The target is large ribosomal subunit protein eL14 from Sulfolobus acidocaldarius.

Target sequence: MPAIEIGRICVKTRGREAGKKCVIVDIIDSNFVLVTGPKEINGVKRRRVNILHIEPTDKKVEINKGATDQEVKQAIEQSGLTDFIKEAVKPKIPVI

Starting minibinder: GEEIEVEDEDDIIAYLIFEELSPYIGEDPELYRLYIDWREGKLPPKEVLPKLIIFYIKYKLQQ

The predicted pose of the binder on its target:
Amino acid sequence: MPAIEIGRICVKTRGREAGKKCVIVDIIDSNFVLVTGPKEINGVKRRRVNILHIEPTDKKVEINKGATDQEVKQAIEQSGLTDFIKEAVKPKIPVI
Amino acid sequence: GEEIEVEDEDDIIAYLIFEELSPYIGEDPELYRLYIDWREGKLPPKEVLPKLIIFYIKYKLQQ
Repeated sequence: MPAIEIGRICVKTRGREAGKKCVIVDIIDSNFVLVTGPKEINGVKRRRVNILHIEPTDKKVEINKGATDQEVKQAIEQSGLTDFIKEAVKPKIPVI
Repeated sequence: GEEIEVEDEDDIIAYLIFEELSPYIGEDPELYRLYIDWREGKLPPKEVLPKLIIFYIKYKLQQ
């Protein structure tokens, strides 16, 4: 199972951005993390989110805690993961 | 700014109600339009929720 950790690429599972990917930039406490797409890459804004509203992927980037959106963008580009971040996962809505 | 935005609770609530209504979204044109307008950001969650609750009552609470 992929870990919830700084630099982990996750999929948002709730809200209007459900299905879009984000990068964990800080772990605030046991319930909340700070994530960013960043907005420039896929429109996902830098936000504090409930850990239950994300799902980790097998991919991560190398960043320091609290990395700025620009630093996250650079890390994504240097890792060759820009297209991965831009590729949305099908949200649960609509469901059969 | 320096302030960190927090997940919009009304947006989370709207998502959860749409999830409960998912069997009906493709079958009710008015509900479908509301879903698209919310998803595309044309209506803020504050405007979506009153309308969405009416559909929740219709499909989940009334016979």

Every structure and binding outcome here comes from computation, not experiment.

## Step 1: Position 35

Does swapping the binder's Tyr35 to Leu undermine what the baseline, the best design so far, does well?

Prediction: No, it keeps pace. Either side chain rests against target Ile93 from helix 2, so that contact seems not to need a ring. The starting design remains the baseline.

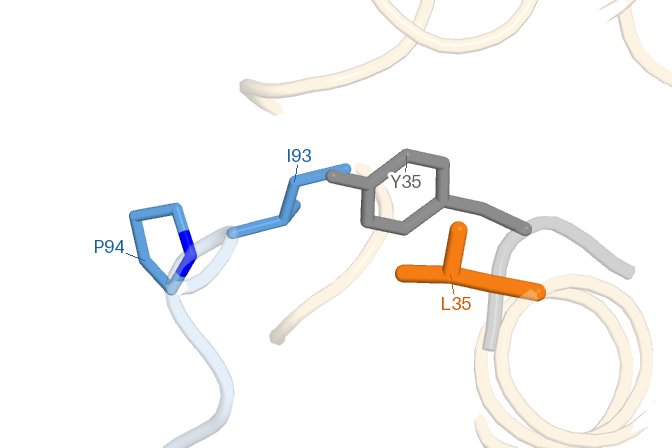
Tyr35 to Leu near target Ile93 and Pro94, with the old side chain gray, the new one orange and target residues blue. Each close-up shows one of several predicted models, with close polar atoms joined by dashes; some don't hold up in repeat predictions, and the text doesn't count them.

## Step 2: Position 38

Is the binder's Trp38 to Tyr swap an improvement or a regression?

Prediction: A large improvement. Tryptophan in helix 2 lies against target Gly15 and Arg16. Tyrosine still touches that arginine and adds a hydrogen bond to its backbone, suggesting that a hydroxyl-tipped ring suits this loop. The swap is kept.

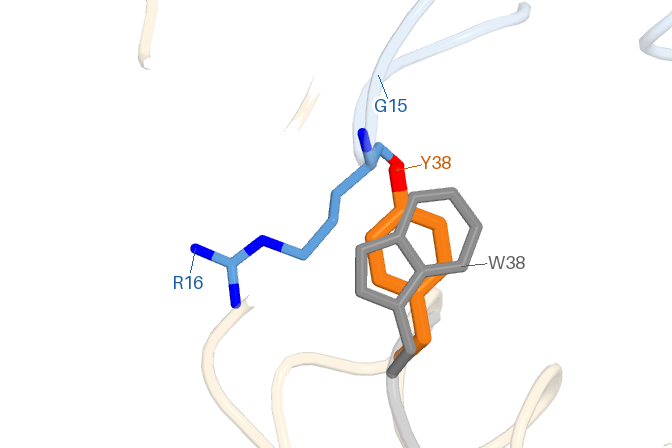
Trp38 to Tyr beside target Gly15 and Arg16.

## Step 3: Position 22

Does Ser22 to Trp make the binder a weaker or stronger partner?

Prediction: Weaker, it appears. Serine in helix 1 only grazes target Ile93. Tryptophan reaches target Pro94, but binder Tyr15 and Tyr35 lose touch with target Ile93, probably a poor trade. Serine stays.

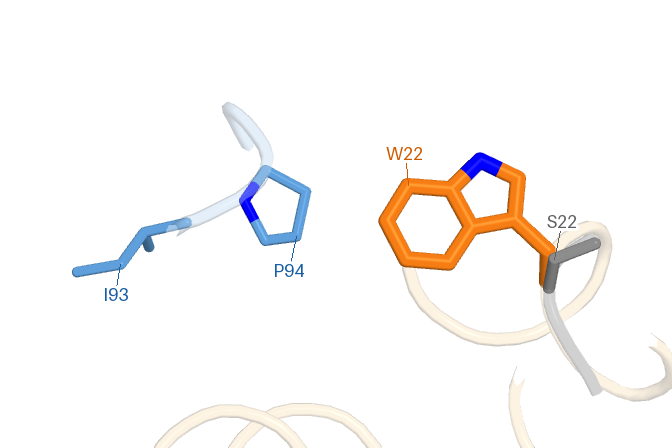
Ser22 to Trp near target Ile93 and Pro94.

## Step 4: Position 7

What happens if we swap the binder's Glu7 to Phe?

Prediction: Binding gets far weaker. This loop glutamate pairs backbones with target Arg48, touches target Val49, and hydrogen-bonds to the target's His53 and Asn50 backbone. A phenylalanine side chain cannot form such bonds, though the variant cannot be placed reliably, leaving its contacts unknown. Glutamate stays.

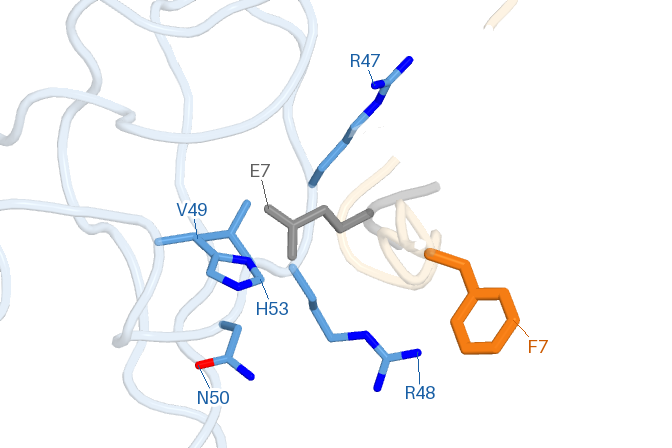
Glu7 to Phe with target Arg47 through Asn50 and His53.

## Step 5: Position 6

At a best estimate, does binder Val6 to Trp strengthen, weaken or preserve binding?

Prediction: It strengthens it slightly. The larger loop residue keeps valine's contact with target Arg48 and also reaches target Phe32, plausibly covering more of the strand surface. Binder Ile4 gains a backbone hydrogen bond to that arginine. Trp6 joins the baseline.

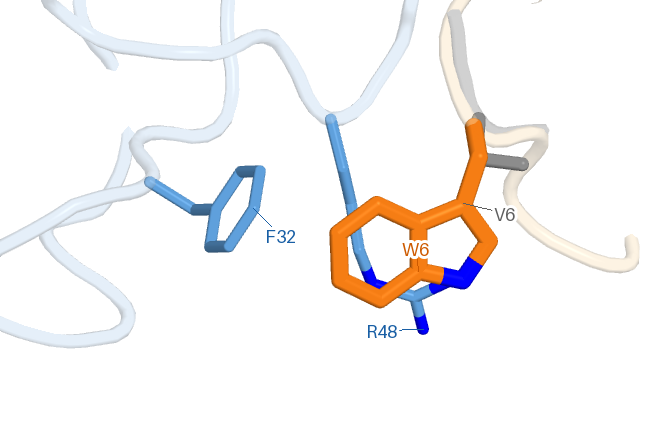
Val6 to Trp beside target Phe32 and Arg48.

## Step 6: Position 8

In short, what is the expected effect of binder Asp8 to Tyr?

Prediction: Diminished binding. The loop aspartate has no steady partner, whereas tyrosine touches target Val49 and hydrogen-bonds to target His53. However, binder Ile4 loses its hold on target Leu34 and Arg48, which may outweigh the gains. The swap is dropped.

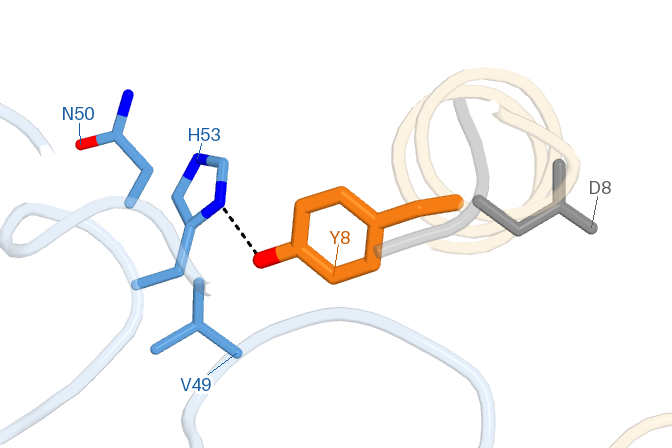
Asp8 to Tyr near target Val49, Asn50 and His53.

## Step 7: Position 7

Does binder Glu7 to Tyr undermine the baseline?

Prediction: Yes, severely. Tyrosine keeps the backbone pairing with target Arg48 and lies against target Phe32, Asn50 and His53, but lacks glutamate's hydrogen bonds to the latter two. Aromatic contact seems a poor substitute for them, and glutamate stays.

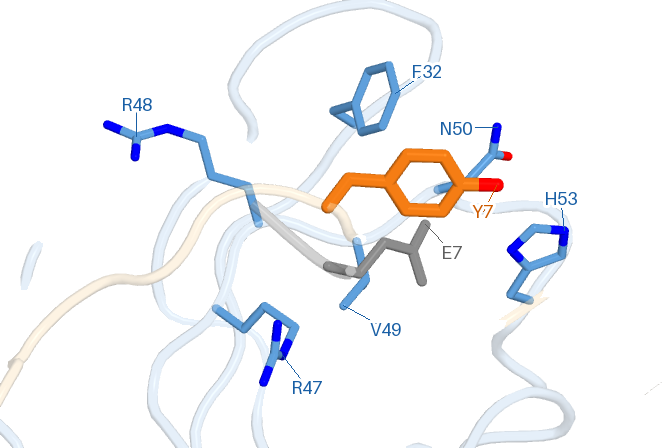
Glu7 to Tyr with target Phe32, Arg48, Asn50 and His53.

## Step 8: Positions 41 and 45

Are binder Gly41 to Asp and Pro45 to Ser together an improvement or a regression?

Prediction: An improvement. The loop glycine only brushes target Arg16, while aspartate forms salt bridges with it and target Lys45. In helix 3, serine replaces proline's contact with that arginine by a hydrogen bond. Polar partners plausibly suit this positive patch, though neither swap can be credited alone. Both are kept.

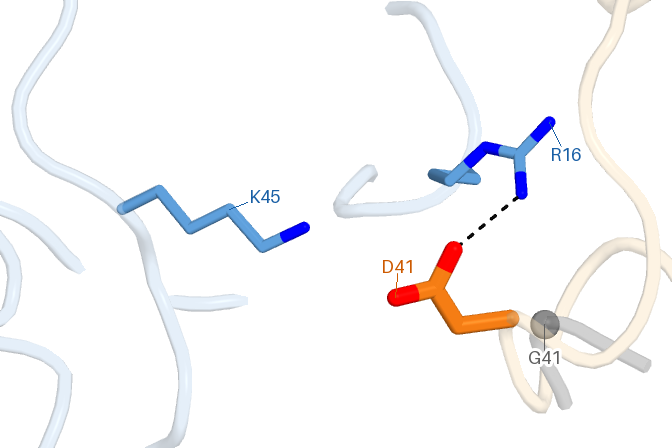
Gly41 to Asp with target Arg16 and Lys45.

## Step 9: Position 7

Is the binder a weaker or stronger partner with Glu7 to Leu?

Prediction: Much weaker, it appears. Leucine touches only target Phe32, giving up glutamate's hydrogen bonds. Binder Ile4 and Glu5 also lose their backbone bonds to target Arg48, suggesting that the whole loop loosens. The baseline stands.

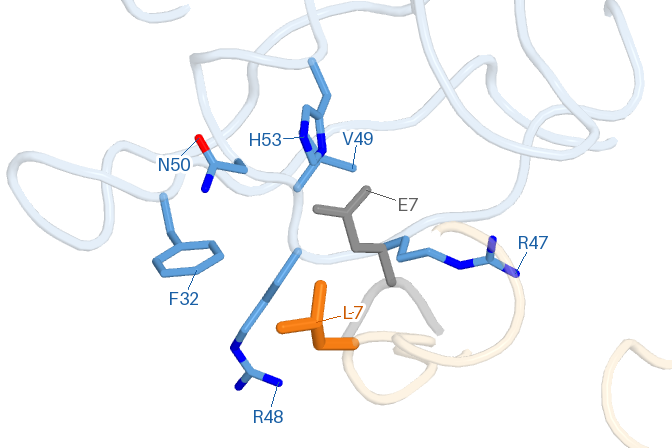
Glu7 to Leu near target Phe32, Arg48, Asn50 and His53.

## Step 10: Positions 4 and 36

What happens if we go with Ile4 to Glu and Ile36 to Arg in the binder?

Prediction: Binding is roughly unchanged. In the loop, glutamate still touches target Leu34 and adds salt bridges to target Arg46 and Arg48, perhaps offset by the cost of shedding water. Position 36, in helix 2, has no steady target contact either way. Neither swap is kept.

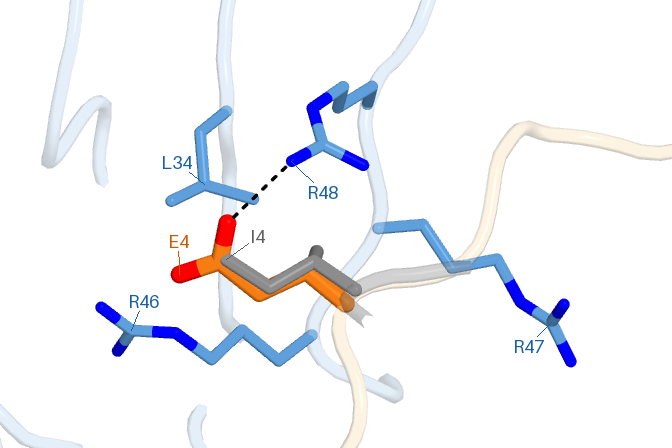
Ile4 to Glu beside target Leu34 and Arg46 through Arg48.

## Step 11: Positions 38 and 44

Would binder Tyr38 to Leu with Pro44 to Trp strengthen, weaken or preserve binding?

Prediction: Weaken it greatly, by this estimate. Leucine bonds to target Arg16 through its own backbone but loses tyrosine's fit against target Gly15 and Arg16. The loop proline skims that arginine, while tryptophan finds no lasting partner. Losing the tyrosine may matter, but the swaps are not separated. Both are dropped.

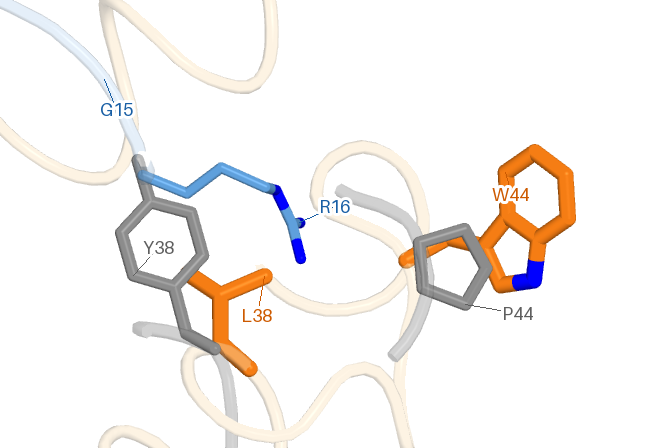
Tyr38 to Leu and Pro44 to Trp near target Gly15 and Arg16.

## Step 12: Position 12

What effect is expected from binder Ile12 to Tyr?

Prediction: Sharply diminished binding. Isoleucine in helix 1 sits against target Arg14 and His53, and tyrosine touches both plus target Gly15. These contacts do not explain the decline. Isoleucine stays.

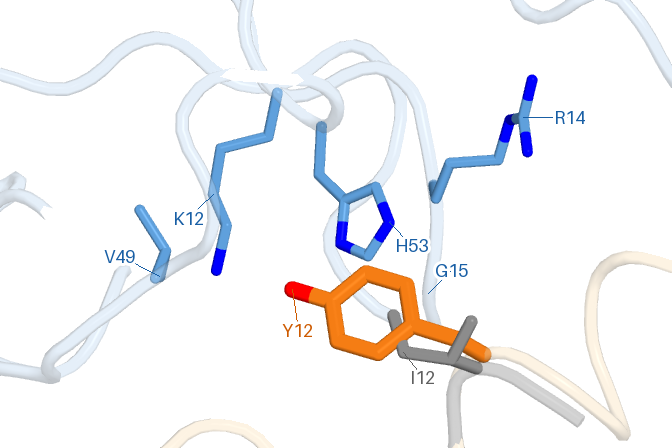
Ile12 to Tyr with target Arg14, Gly15 and His53.

## Step 13: Positions 19 and 35

Do binder Glu19 to Trp and Tyr35 to Leu undermine what the baseline does well?

Prediction: Yes, heavily. Both original helix residues touch target Ile93, and the tyrosine also meets target Val95. The variant's placement is too uncertain to read. Since Leu35 alone is tolerated on an earlier baseline, suspicion falls on Trp19 or the combination. Neither is kept.

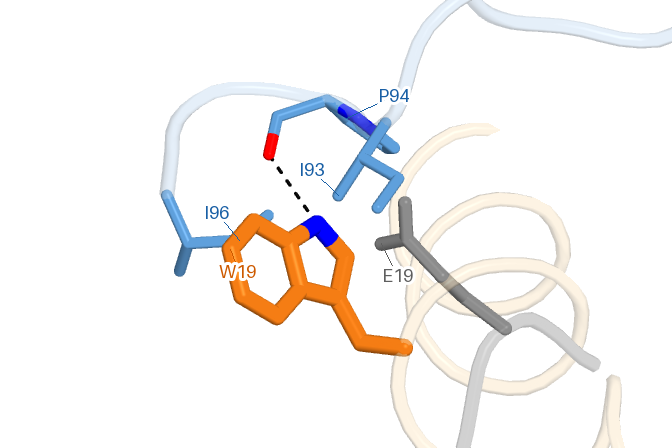
Glu19 to Trp near target Ile93, Pro94 and Ile96, with the old binder overlaid on the new pose.

## Step 14: Position 38

Is binder Tyr38 to Glu an improvement or a regression?

Prediction: A large regression. Glutamate gains a salt bridge with target Arg16 but loses the ring's contact with target Gly15 and Arg16. Binder Tyr15 also parts from target Arg14 and Ala18. Charge apparently cannot replace shape here, so tyrosine stays.

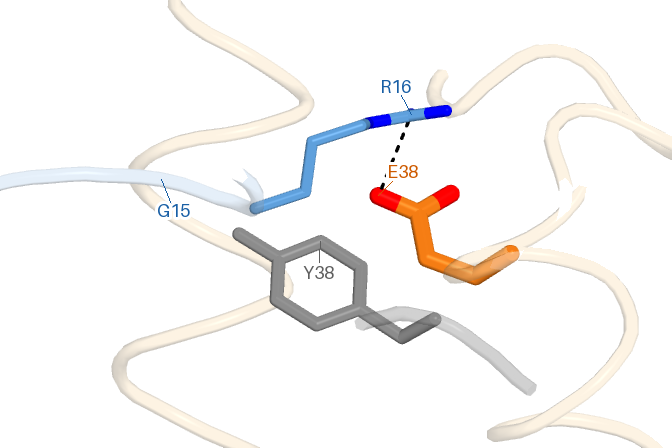
Tyr38 to Glu beside target Gly15 and Arg16.

## Step 15: Positions 7 and 15

With Glu7 to Gln and Tyr15 to Leu, is the binder a weaker or stronger partner?

Prediction: Far weaker, it appears. Glutamine keeps the pairing with target Arg48 but hydrogen-bonds to the target's Arg14 backbone instead of its Asn50 and His53. Leucine in helix 1 retains target Arg14 and Gly15 but misses target Ala18 and Ile93. Either loss could be responsible, and both swaps are dropped.

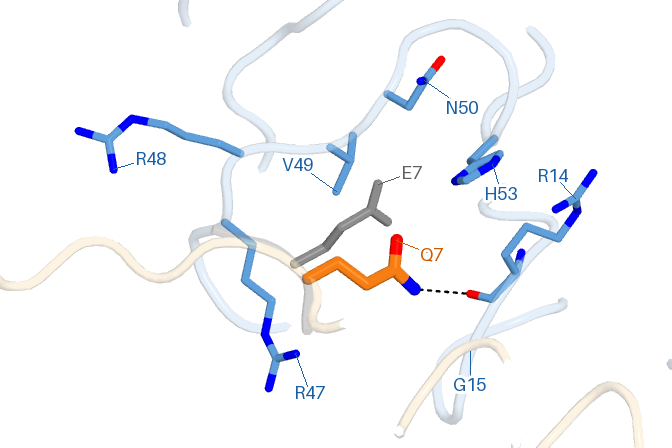
Glu7 to Gln with target Arg14, Arg48, Asn50 and His53.

## Step 16: Positions 12 and 15

What happens with binder Ile12 to Gln and Tyr15 to Leu?

Prediction: Binding gets much weaker. Glutamine keeps contact with target Arg14 but not target His53, and leucine again falls short of target Ala18 and Ile93. Helix 1 probably fits less snugly, though neither swap is isolated. The baseline stands.

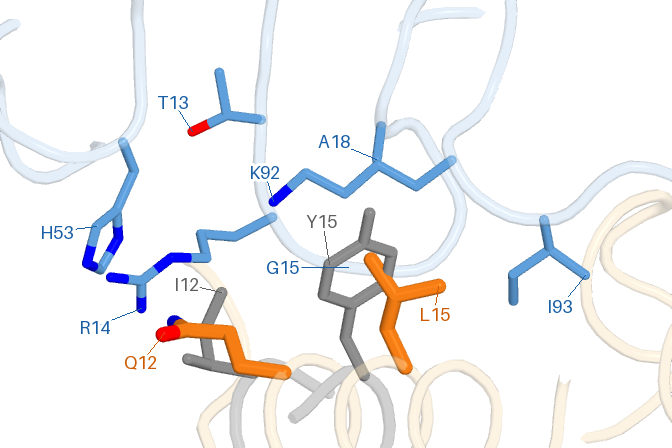
Ile12 to Gln and Tyr15 to Leu near target Arg14, Ala18, His53 and Ile93.

## What does this target want from a binder?

The best design carries Val6 to Trp, Trp38 to Tyr, Gly41 to Asp and Pro45 to Ser. It has a confidently modelled interface and is predicted to bind far better than the start.

Final sequence: GEEIEWEDEDDIIAYLIFEELSPYIGEDPELYRLYIDYREDKLPSKEVLPKLIIFYIKYKLQQ

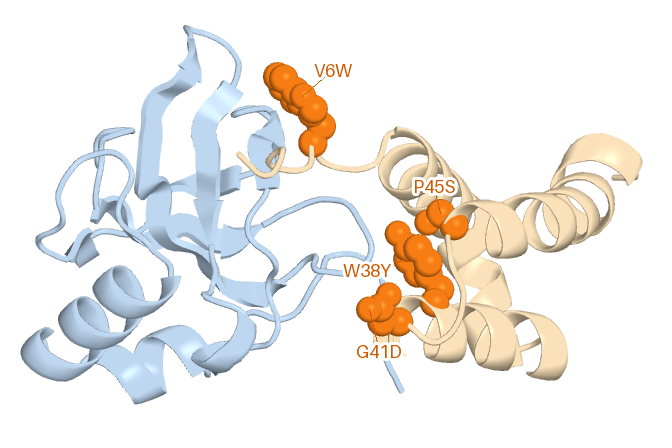
The final complex, with the target pale blue, the binder pale orange and side chains that differ from the start as orange spheres.

The predictions favor a binder loop that pairs backbones with target Arg48, with glutamate at position 7 bonding to target Asn50 and His53. Tryptophan at 6 adds a little, apparently by reaching target Phe32.

Around the target loop from Arg14 to Ala18, they favor a compact isoleucine at binder position 12, a hydrogen-bonding tyrosine at 38 and probably tyrosine's long reach at 15. Acidic Asp41 and polar Ser45 in the binder are favored together beside target Arg16.

They disfavor hydrophobic or aromatic replacements at binder position 7, bulky rings at 8, 12, 22 and possibly 19, and trading the ring at 38 for a negative charge. Extra contacts alone do not ensure better predicted binding, especially when existing ones are lost.